# Mutating a nanobody against a thioredoxin

The target is a thioredoxin from the TACK group of archaea, a member of a family of small proteins that exchange disulfide bonds.

Target sequence: MNPDEVGELVRNRDYVVLDCWAPWCAPCHVLGAMLRDLAPKYPEITFARINVQRYPEFQERMEIFGLPTLLAWRKGKLVLRMPGVPDWRTLRSTLDDLVTGE

The site has a helical part (A26, P27, H29, V30, A33, M34, R36 and D37) and a stretch running from P83 in a strand, through the loop G84, V85, P86 and D87, to W88 in another helix. The binder is a 124-residue nanobody with three variable loops, CDR1 to CDR3.

Starting nanobody: QVQLVESGGSLVQPGGSLRLSCAASGRTSSIYLMGWFRQAPGKEREFVAAIFWSDDSTNYADSAKGRFTLSRDNTKNTVYLQMNSLKPDDTAVYYCAALLPNPRGGPGVDDMYWGQGTQVTVSS

Here is the predicted structure of the unmutated complex.
């Protein structure tokens, strides 16, 4: 996806989870595979990916200092910034919390 | 530092099986994830499988699901990749990888350790 498409999803969807990655980032591919396996269990969530190597201005604007970084929005509001590869339990609880809200 | 030594790469016919192993040595107490990546000529290095040290949970790329099984030896810092039903598209150098926490930054390139790679060739 490009940054404009990300912006449109964030404005138009209740829950957006964005996987920020780069081709050189080996741990990014681990997180990508985990999210692909979990996505069917969260039909409420729009899952998307952005190659920040292609969009360095987006990486800078969103203050993405390490990869991978998972960003999440609830109703257009950024509510999560999680760098690194979480274990499976942590990832599940994070997505559960996103859709249950606070 | 962590050193990774792969073994088990070979030439096999389509439909065959191979078992790759990777032994970790050095500062292994900080490893929280080990896994396998592969790189075919002219292609990007791609994720194959990973196992988390905390609970032995595993994760597989779509290309590996149902055919490859990742396991570890609890008495050693060794992981195994059992590859069944091999196809010509599986031909690649397979790299073992270990991920260690980086306290000064998020997980990234300088936290990932790599082996030298082992060649797997699937050809009739």

Residues are numbered sequentially along each chain, not by an antibody scheme. All structures here, and all verdicts on whether binding rises, falls or holds steady, are computed rather than measured. Each mutant is made from, and compared with, the best design so far.

## F52L

F52 lies in the nanobody's CDR2. The starting design has no reliable placement on the target, so F52 has no known partners. Leucine is predicted to be tolerated, with no real change. The mutant's position is just as uncertain, so this says little about the residue, and the starting design stays.

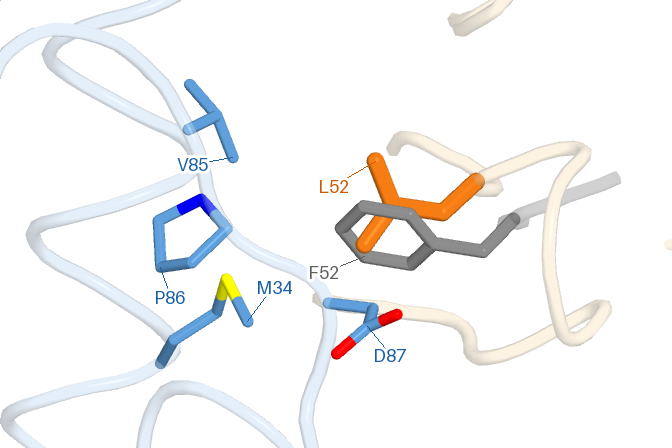
F52L beside target M34, V85, P86 and D87, with the old side chain gray, the new one orange and the target's residues blue. The close-ups each come from a single predicted structure, whose polar contacts are dashed; the text goes by what most predictions agree on, which may be fewer bonds.

## F52Y

Tyrosine adds a hydroxyl to the same ring, still without known contacts. This mutant is a poorer predicted binder. Neither version settles convincingly on the target, so there are no contacts to explain the difference.

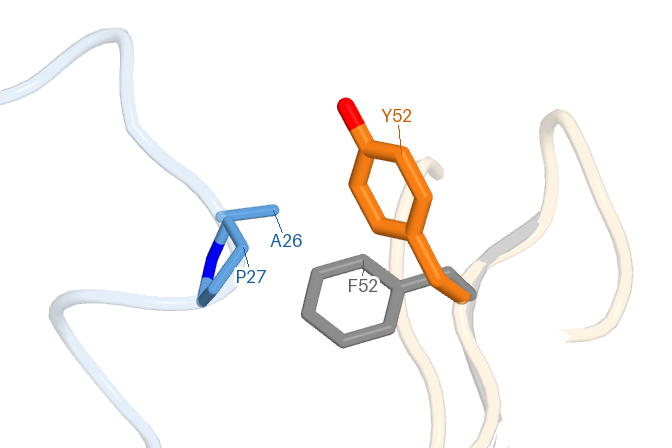
F52Y near target A26 and P27, with the old binder laid onto the new pose.

## Y32K and G105R

Two positive side chains come in, replacing a CDR1 tyrosine and a CDR3 glycine whose partners are unknown. The modelled interaction gets far stronger, and the nanobody now has a well-defined pose.

K32 hydrogen-bonds to the backbone of target V85, while R105 makes no lasting contact. Lysine's long reach and amino tip suit an exposed backbone carbonyl, making K32 the likelier contributor, though this pair cannot separate the two. Both mutations carry forward.

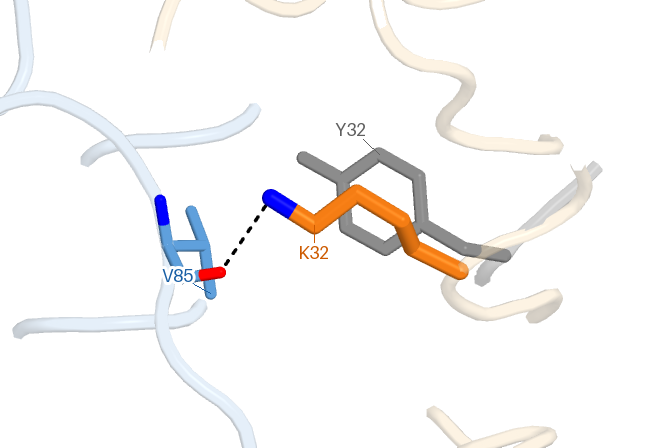
Y32K next to target V85.

## R105G and D110R

In CDR3, R105, which has no steady partner, returns to glycine, and D110, which grazes target G84 and V85, becomes arginine. Predicted affinity decreases sharply.

Neither new residue holds on to the target, although the nanobody's N59 gains a hydrogen bond to the backbone of target V30. Arginine may be too long or wrongly charged for position 110, or R105 may help indirectly.

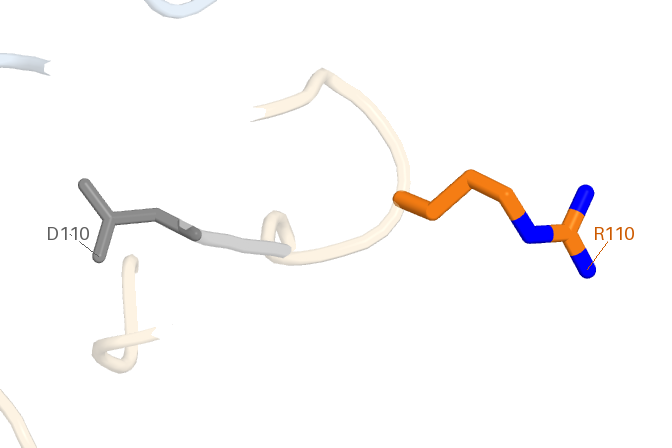
D110R, with the old binder laid onto the new pose and no target residue close enough to draw.

## F52Y again

In the best design so far, F52 rests against target M34, V85, D87 and W88. Adding the hydroxyl here is predicted to be damaging.

Y52 gains a hydrogen bond to the backbone of target P86 but loses touch with V85, and the nanobody's S54 loses its hydrogen bond to target D87. Accommodating the hydroxyl probably shifts CDR2, costing more than the new bond repays.

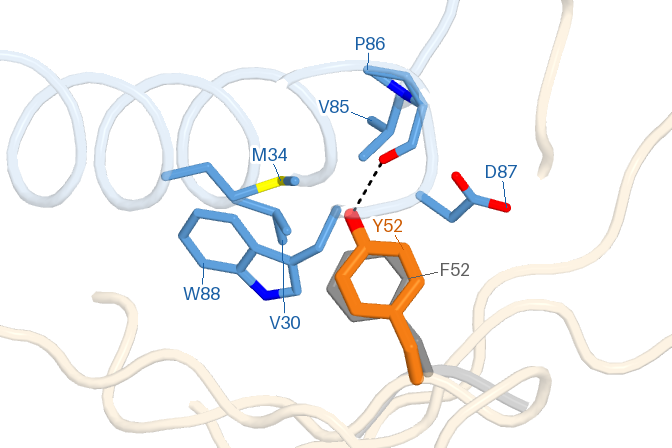
F52Y among target V30, M34, V85, P86, D87 and W88.

## K32I and A50F

Isoleucine replaces the lysine bonded to the target's V85 backbone, and phenylalanine replaces A50, a CDR2 residue just brushing target V30. The result is a much poorer predicted binder.

I32, which has no polar tip, loses contact. F50 lies against target V30 and M34, but the nanobody's F47, F52 and N59 lose their packing on V30, V85 and M34, respectively. Both the missing bond and crowding by the ring could contribute.

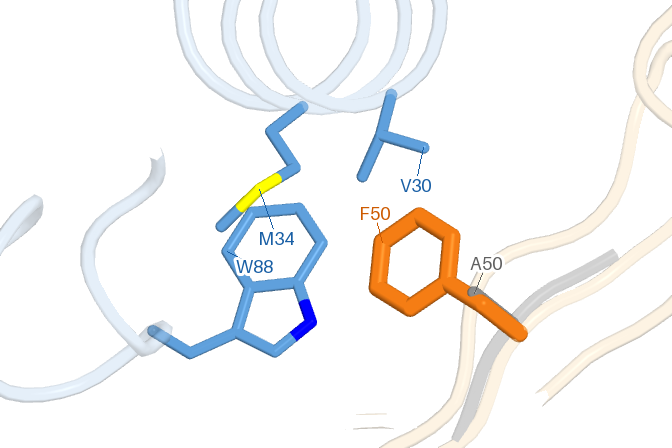
A50F with target V30, M34 and W88.

## G108N

G108 in CDR3 forms a backbone-to-backbone hydrogen bond with target G84. With asparagine in its place, the modelled interaction gets weaker.

N108 makes no steady contact at all. Glycine can adopt backbone angles and make close approaches that other residues find difficult, and the bond may depend on that freedom.

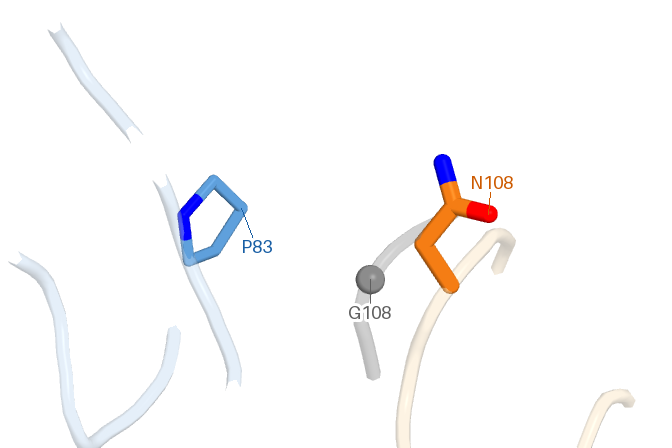
G108N near target P83.

## A50F and N59E

A50, lightly touching target V30, again becomes phenylalanine. Its partner mutation removes N59 in CDR2, which packs against target A33, M34 and W88 and hydrogen-bonds to D37. Predicted affinity decreases.

E59 keeps M34 and W88 but puts a negative charge beside D37, trading a hydrogen bond for likely repulsion. F50 sits on V30 while the nanobody's F47 again loses that contact, suggesting the rings compete for space. Either mutation could account for the drop.

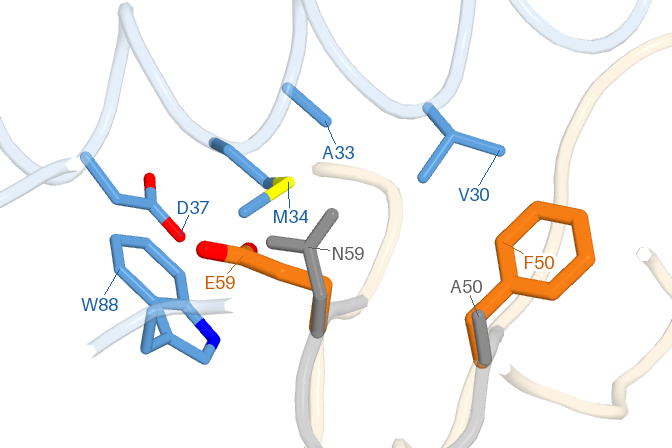
N59E and A50F facing target V30, A33, M34, D37 and W88.

## S57F

S57 in CDR2 leans on target W88. Swapping it for phenylalanine leaves predicted affinity essentially unchanged.

F57 also packs against W88, but the nanobody's N59 no longer does. One contact seems simply to replace another, and serine stays.

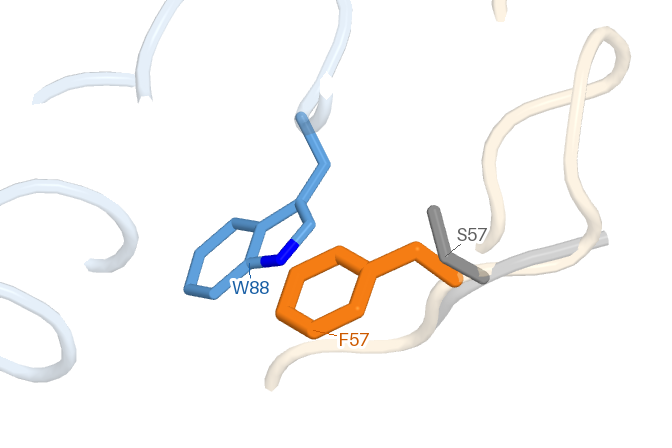
S57F beside target W88.

## A50Y and P107A

Tyrosine replaces A50, at the edge of target V30, and alanine replaces P107, a CDR3 residue that skims target P83. The pair is predicted to be severely damaging.

The nanobody no longer has a trustworthy pose, so contacts offer no explanation. A large ring at 50 may crowd the helix, and losing proline may loosen CDR3.

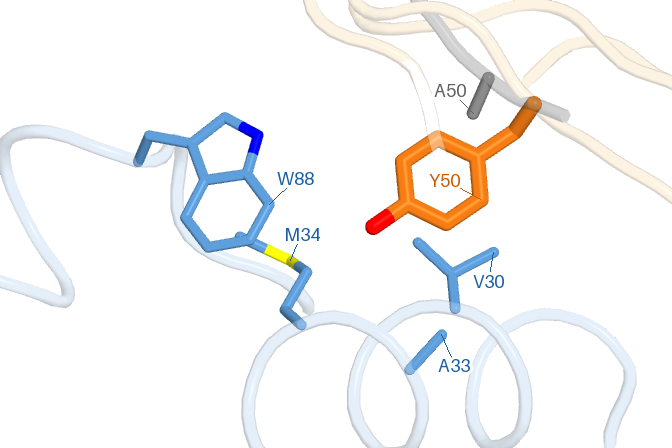
A50Y near target V30, A33, M34 and W88.

## K32A

This mutation alone trims away the lysine that hydrogen-bonds to the backbone of target V85. The modelled interaction gets much weaker.

A32 has no steady contact, and the nanobody's L99 also comes off V85. This isolates the importance of K32, which probably anchors the target loop and helps neighboring residues pack against it.

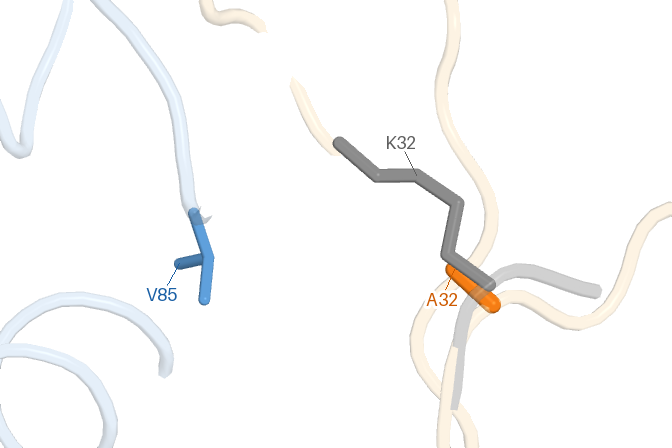
K32A with target V85.

## L33I and D110S

L33 in CDR1 only grazes target V30 and V85, and D110 only grazes G84 and V85. With isoleucine and serine in these positions, predicted affinity decreases steeply.

No dependable pose remains, and such faint contacts do not explain the loss. Isoleucine branches closer to the backbone and serine has less reach, but neither can be singled out.

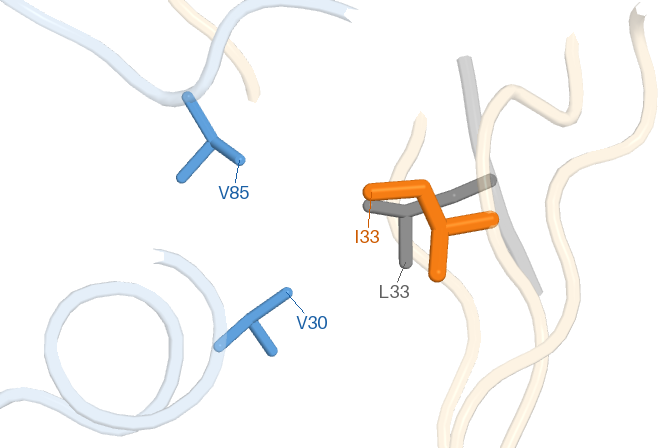
L33I near target V30 and V85.

## G108F

A large aromatic side chain takes the place of the glycine whose backbone bonds to target G84. This mutant is a poorer predicted binder.

F108 packs against target P83, but the backbone bond is gone. Polar asparagine and nonpolar phenylalanine both lose it, which suggests that having no side chain is what suits this spot.

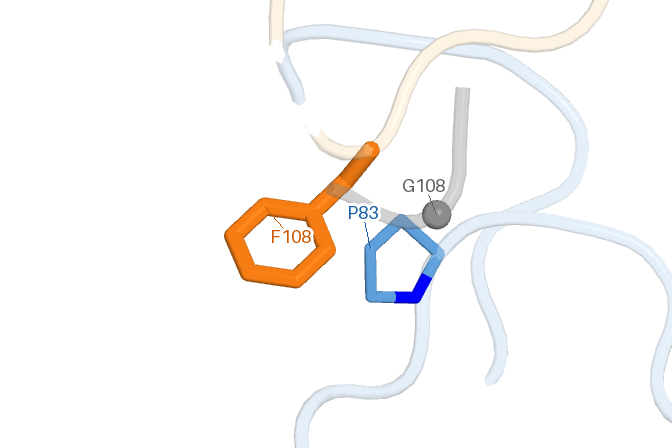
G108F beside target P83.

## K32A and P107F

Alanine removes K32's link to the target's V85 backbone, while phenylalanine replaces P107 at the margin of target P83. Together they are predicted to be highly damaging, and the pose becomes uncertain.

K32A was already very costly alone, so little can be said about F107 except that it does not compensate.

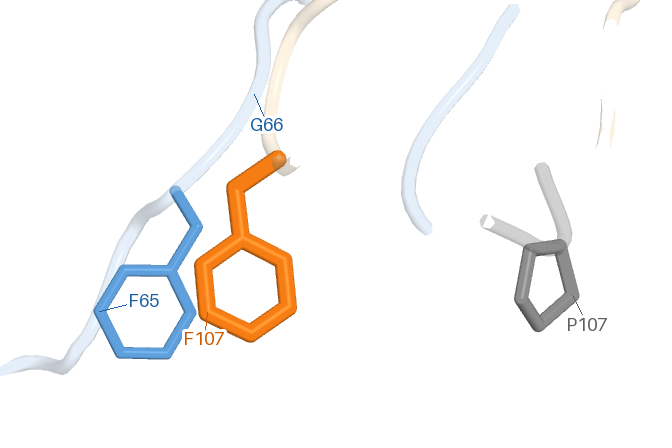
P107F near target F65 and G66, with the mutant laid onto the earlier design's pose.

## S57N

The serine resting on target W88 becomes a somewhat larger polar residue. Asparagine is predicted to be tolerated, with no clear gain or loss.

N57 keeps the W88 contact, and the nanobody's F47 and F52 pick up target H29 and V30, respectively. Those additions bring no evident benefit. Position 57 appears permissive in this design, and serine is retained.

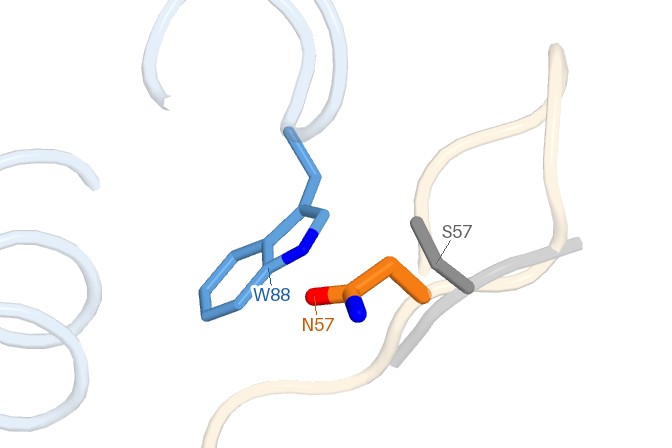
S57N next to target W88.

## N59K and L99V

Lysine replaces N59, which bonds to target D37 and touches A33, M34 and W88. Valine shortens L99, a CDR3 residue packed against target P27 and V85. The modelled interaction gets far weaker.

With no reliable pose, there is no evidence of the salt bridge lysine could in principle make with D37. Lysine may fit poorly, or valine may fall short of leucine's partners.

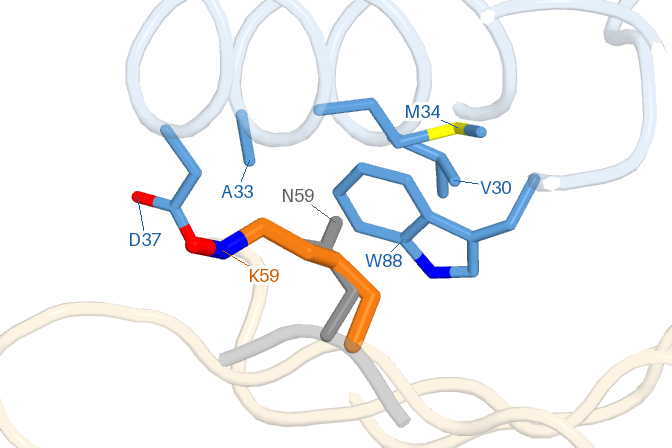
N59K facing target V30, A33, M34, D37 and W88.

## L99F

L99, spanning target P27 and V85, is enlarged to phenylalanine. Predicted affinity decreases.

F99 lies against A26 and P27 and gives up V85. Elsewhere, the nanobody's F47 gains target H29, A50 packs on V30, and N59 bonds to the V30 backbone. These gains are all on the helix, so leucine's value probably lies in reaching both helix and loop.

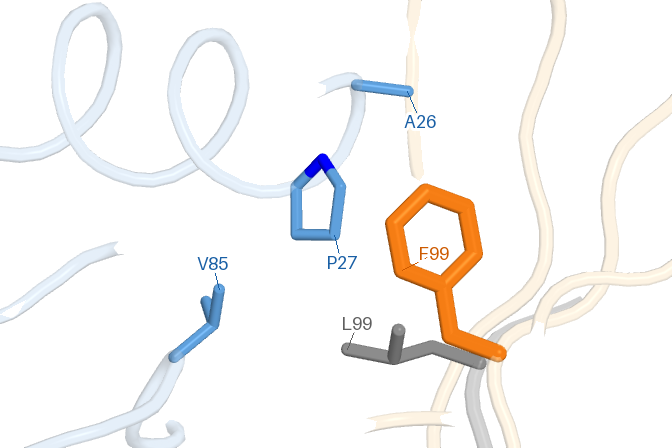
L99F with target A26, P27 and V85.

## D110Q

D110, in only glancing contact with target G84 and V85, becomes the longer, neutral glutamine. This mutant is a better predicted binder.

Q110 packs against both residues and hydrogen-bonds to the V85 backbone. The nanobody's K32 also gains packing on target P86, and S57 gains a hydrogen bond to W88. Glutamine's extra reach and an amide that can donate hydrogen bonds, as aspartate normally cannot, probably suit this exposed backbone. D110Q joins the best design so far.

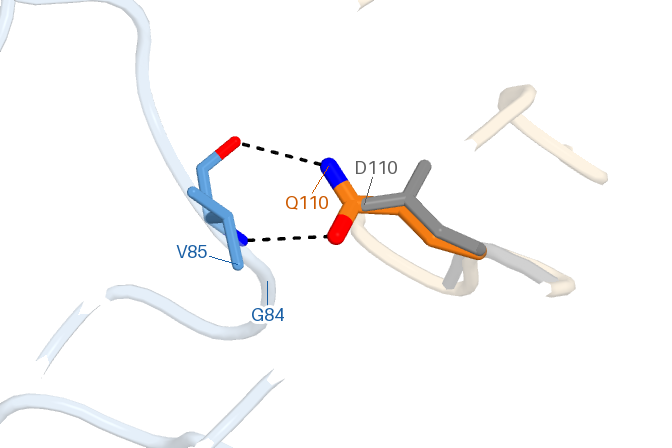
D110Q beside target G84 and V85.

## S57F and L99F

Phenylalanines replace S57, which now both touches and hydrogen-bonds to target W88, and L99, which spans target P27 and V85. Predicted affinity decreases greatly, and the model no longer places the nanobody with confidence.

Before D110Q, S57F was neutral and L99F was harmful. Serine may matter more now that it makes a hydrogen bond, or two added rings may be too much together.

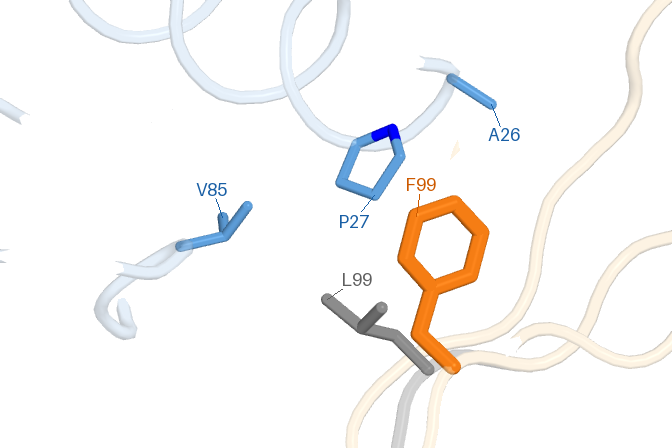
L99F near target A26, P27 and V85.

## The resulting design

The best design overall carries Y32K, G105R and D110Q. It is a far better predicted binder than the start, with a confidently modelled interface.

Final nanobody: QVQLVESGGSLVQPGGSLRLSCAASGRTSSIKLMGWFRQAPGKEREFVAAIFWSDDSTNYADSAKGRFTLSRDNTKNTVYLQMNSLKPDDTAVYYCAALLPNPRRGPGVQDMYWGQGTQVTVSS

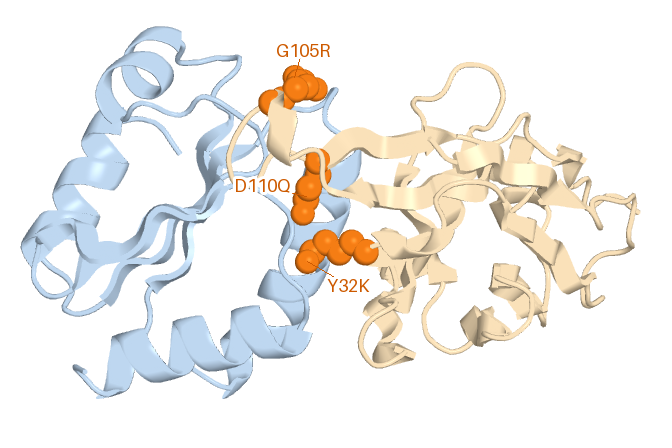
The whole final complex, with the target pale blue, the nanobody pale orange and the side chains that differ from the start as orange spheres.

## What this target wants

Along the target's G84 to P86 loop, the predictions favor long, slender polar side chains that can reach its backbone. The nanobody's Q110 bonds to V85, and K32, which made such a bond when introduced, packs against P86 in the final model. Keep glycine at 108, since both replacements broke its backbone bond to G84. R105 comes along without a steady contact, and its contribution is unresolved.

On the nonpolar surface, the models favor a snug fit over added bulk. The nanobody's L99 bridges target P27 and V85, and F52 covers M34, V85, D87 and W88. From the framework, F47 meets target V30 and A33, while F37 and W114 join CDR3's M112 around A26.

At the polar edge, the favored design keeps the neutral N59 bonded to target D37 and the small S57 bonded to W88. Framework D62 and K65 form salt bridges with target R36 and D37, respectively, although K65 also sits near the like-charged R36. The nanobody's Y60 bonds to R36 through its backbone. These framework contacts were never tested by mutation.

The predictions argue against removing K32, adding a hydroxyl at 52, or placing an aromatic ring at 99. Large rings at 50, charges at 59, and arginine or serine at 110 also look unfavorable, though each was seen only alongside another mutation. A new contact is rarely predicted to pay when it displaces an existing one, especially one with the target's G84 or V85.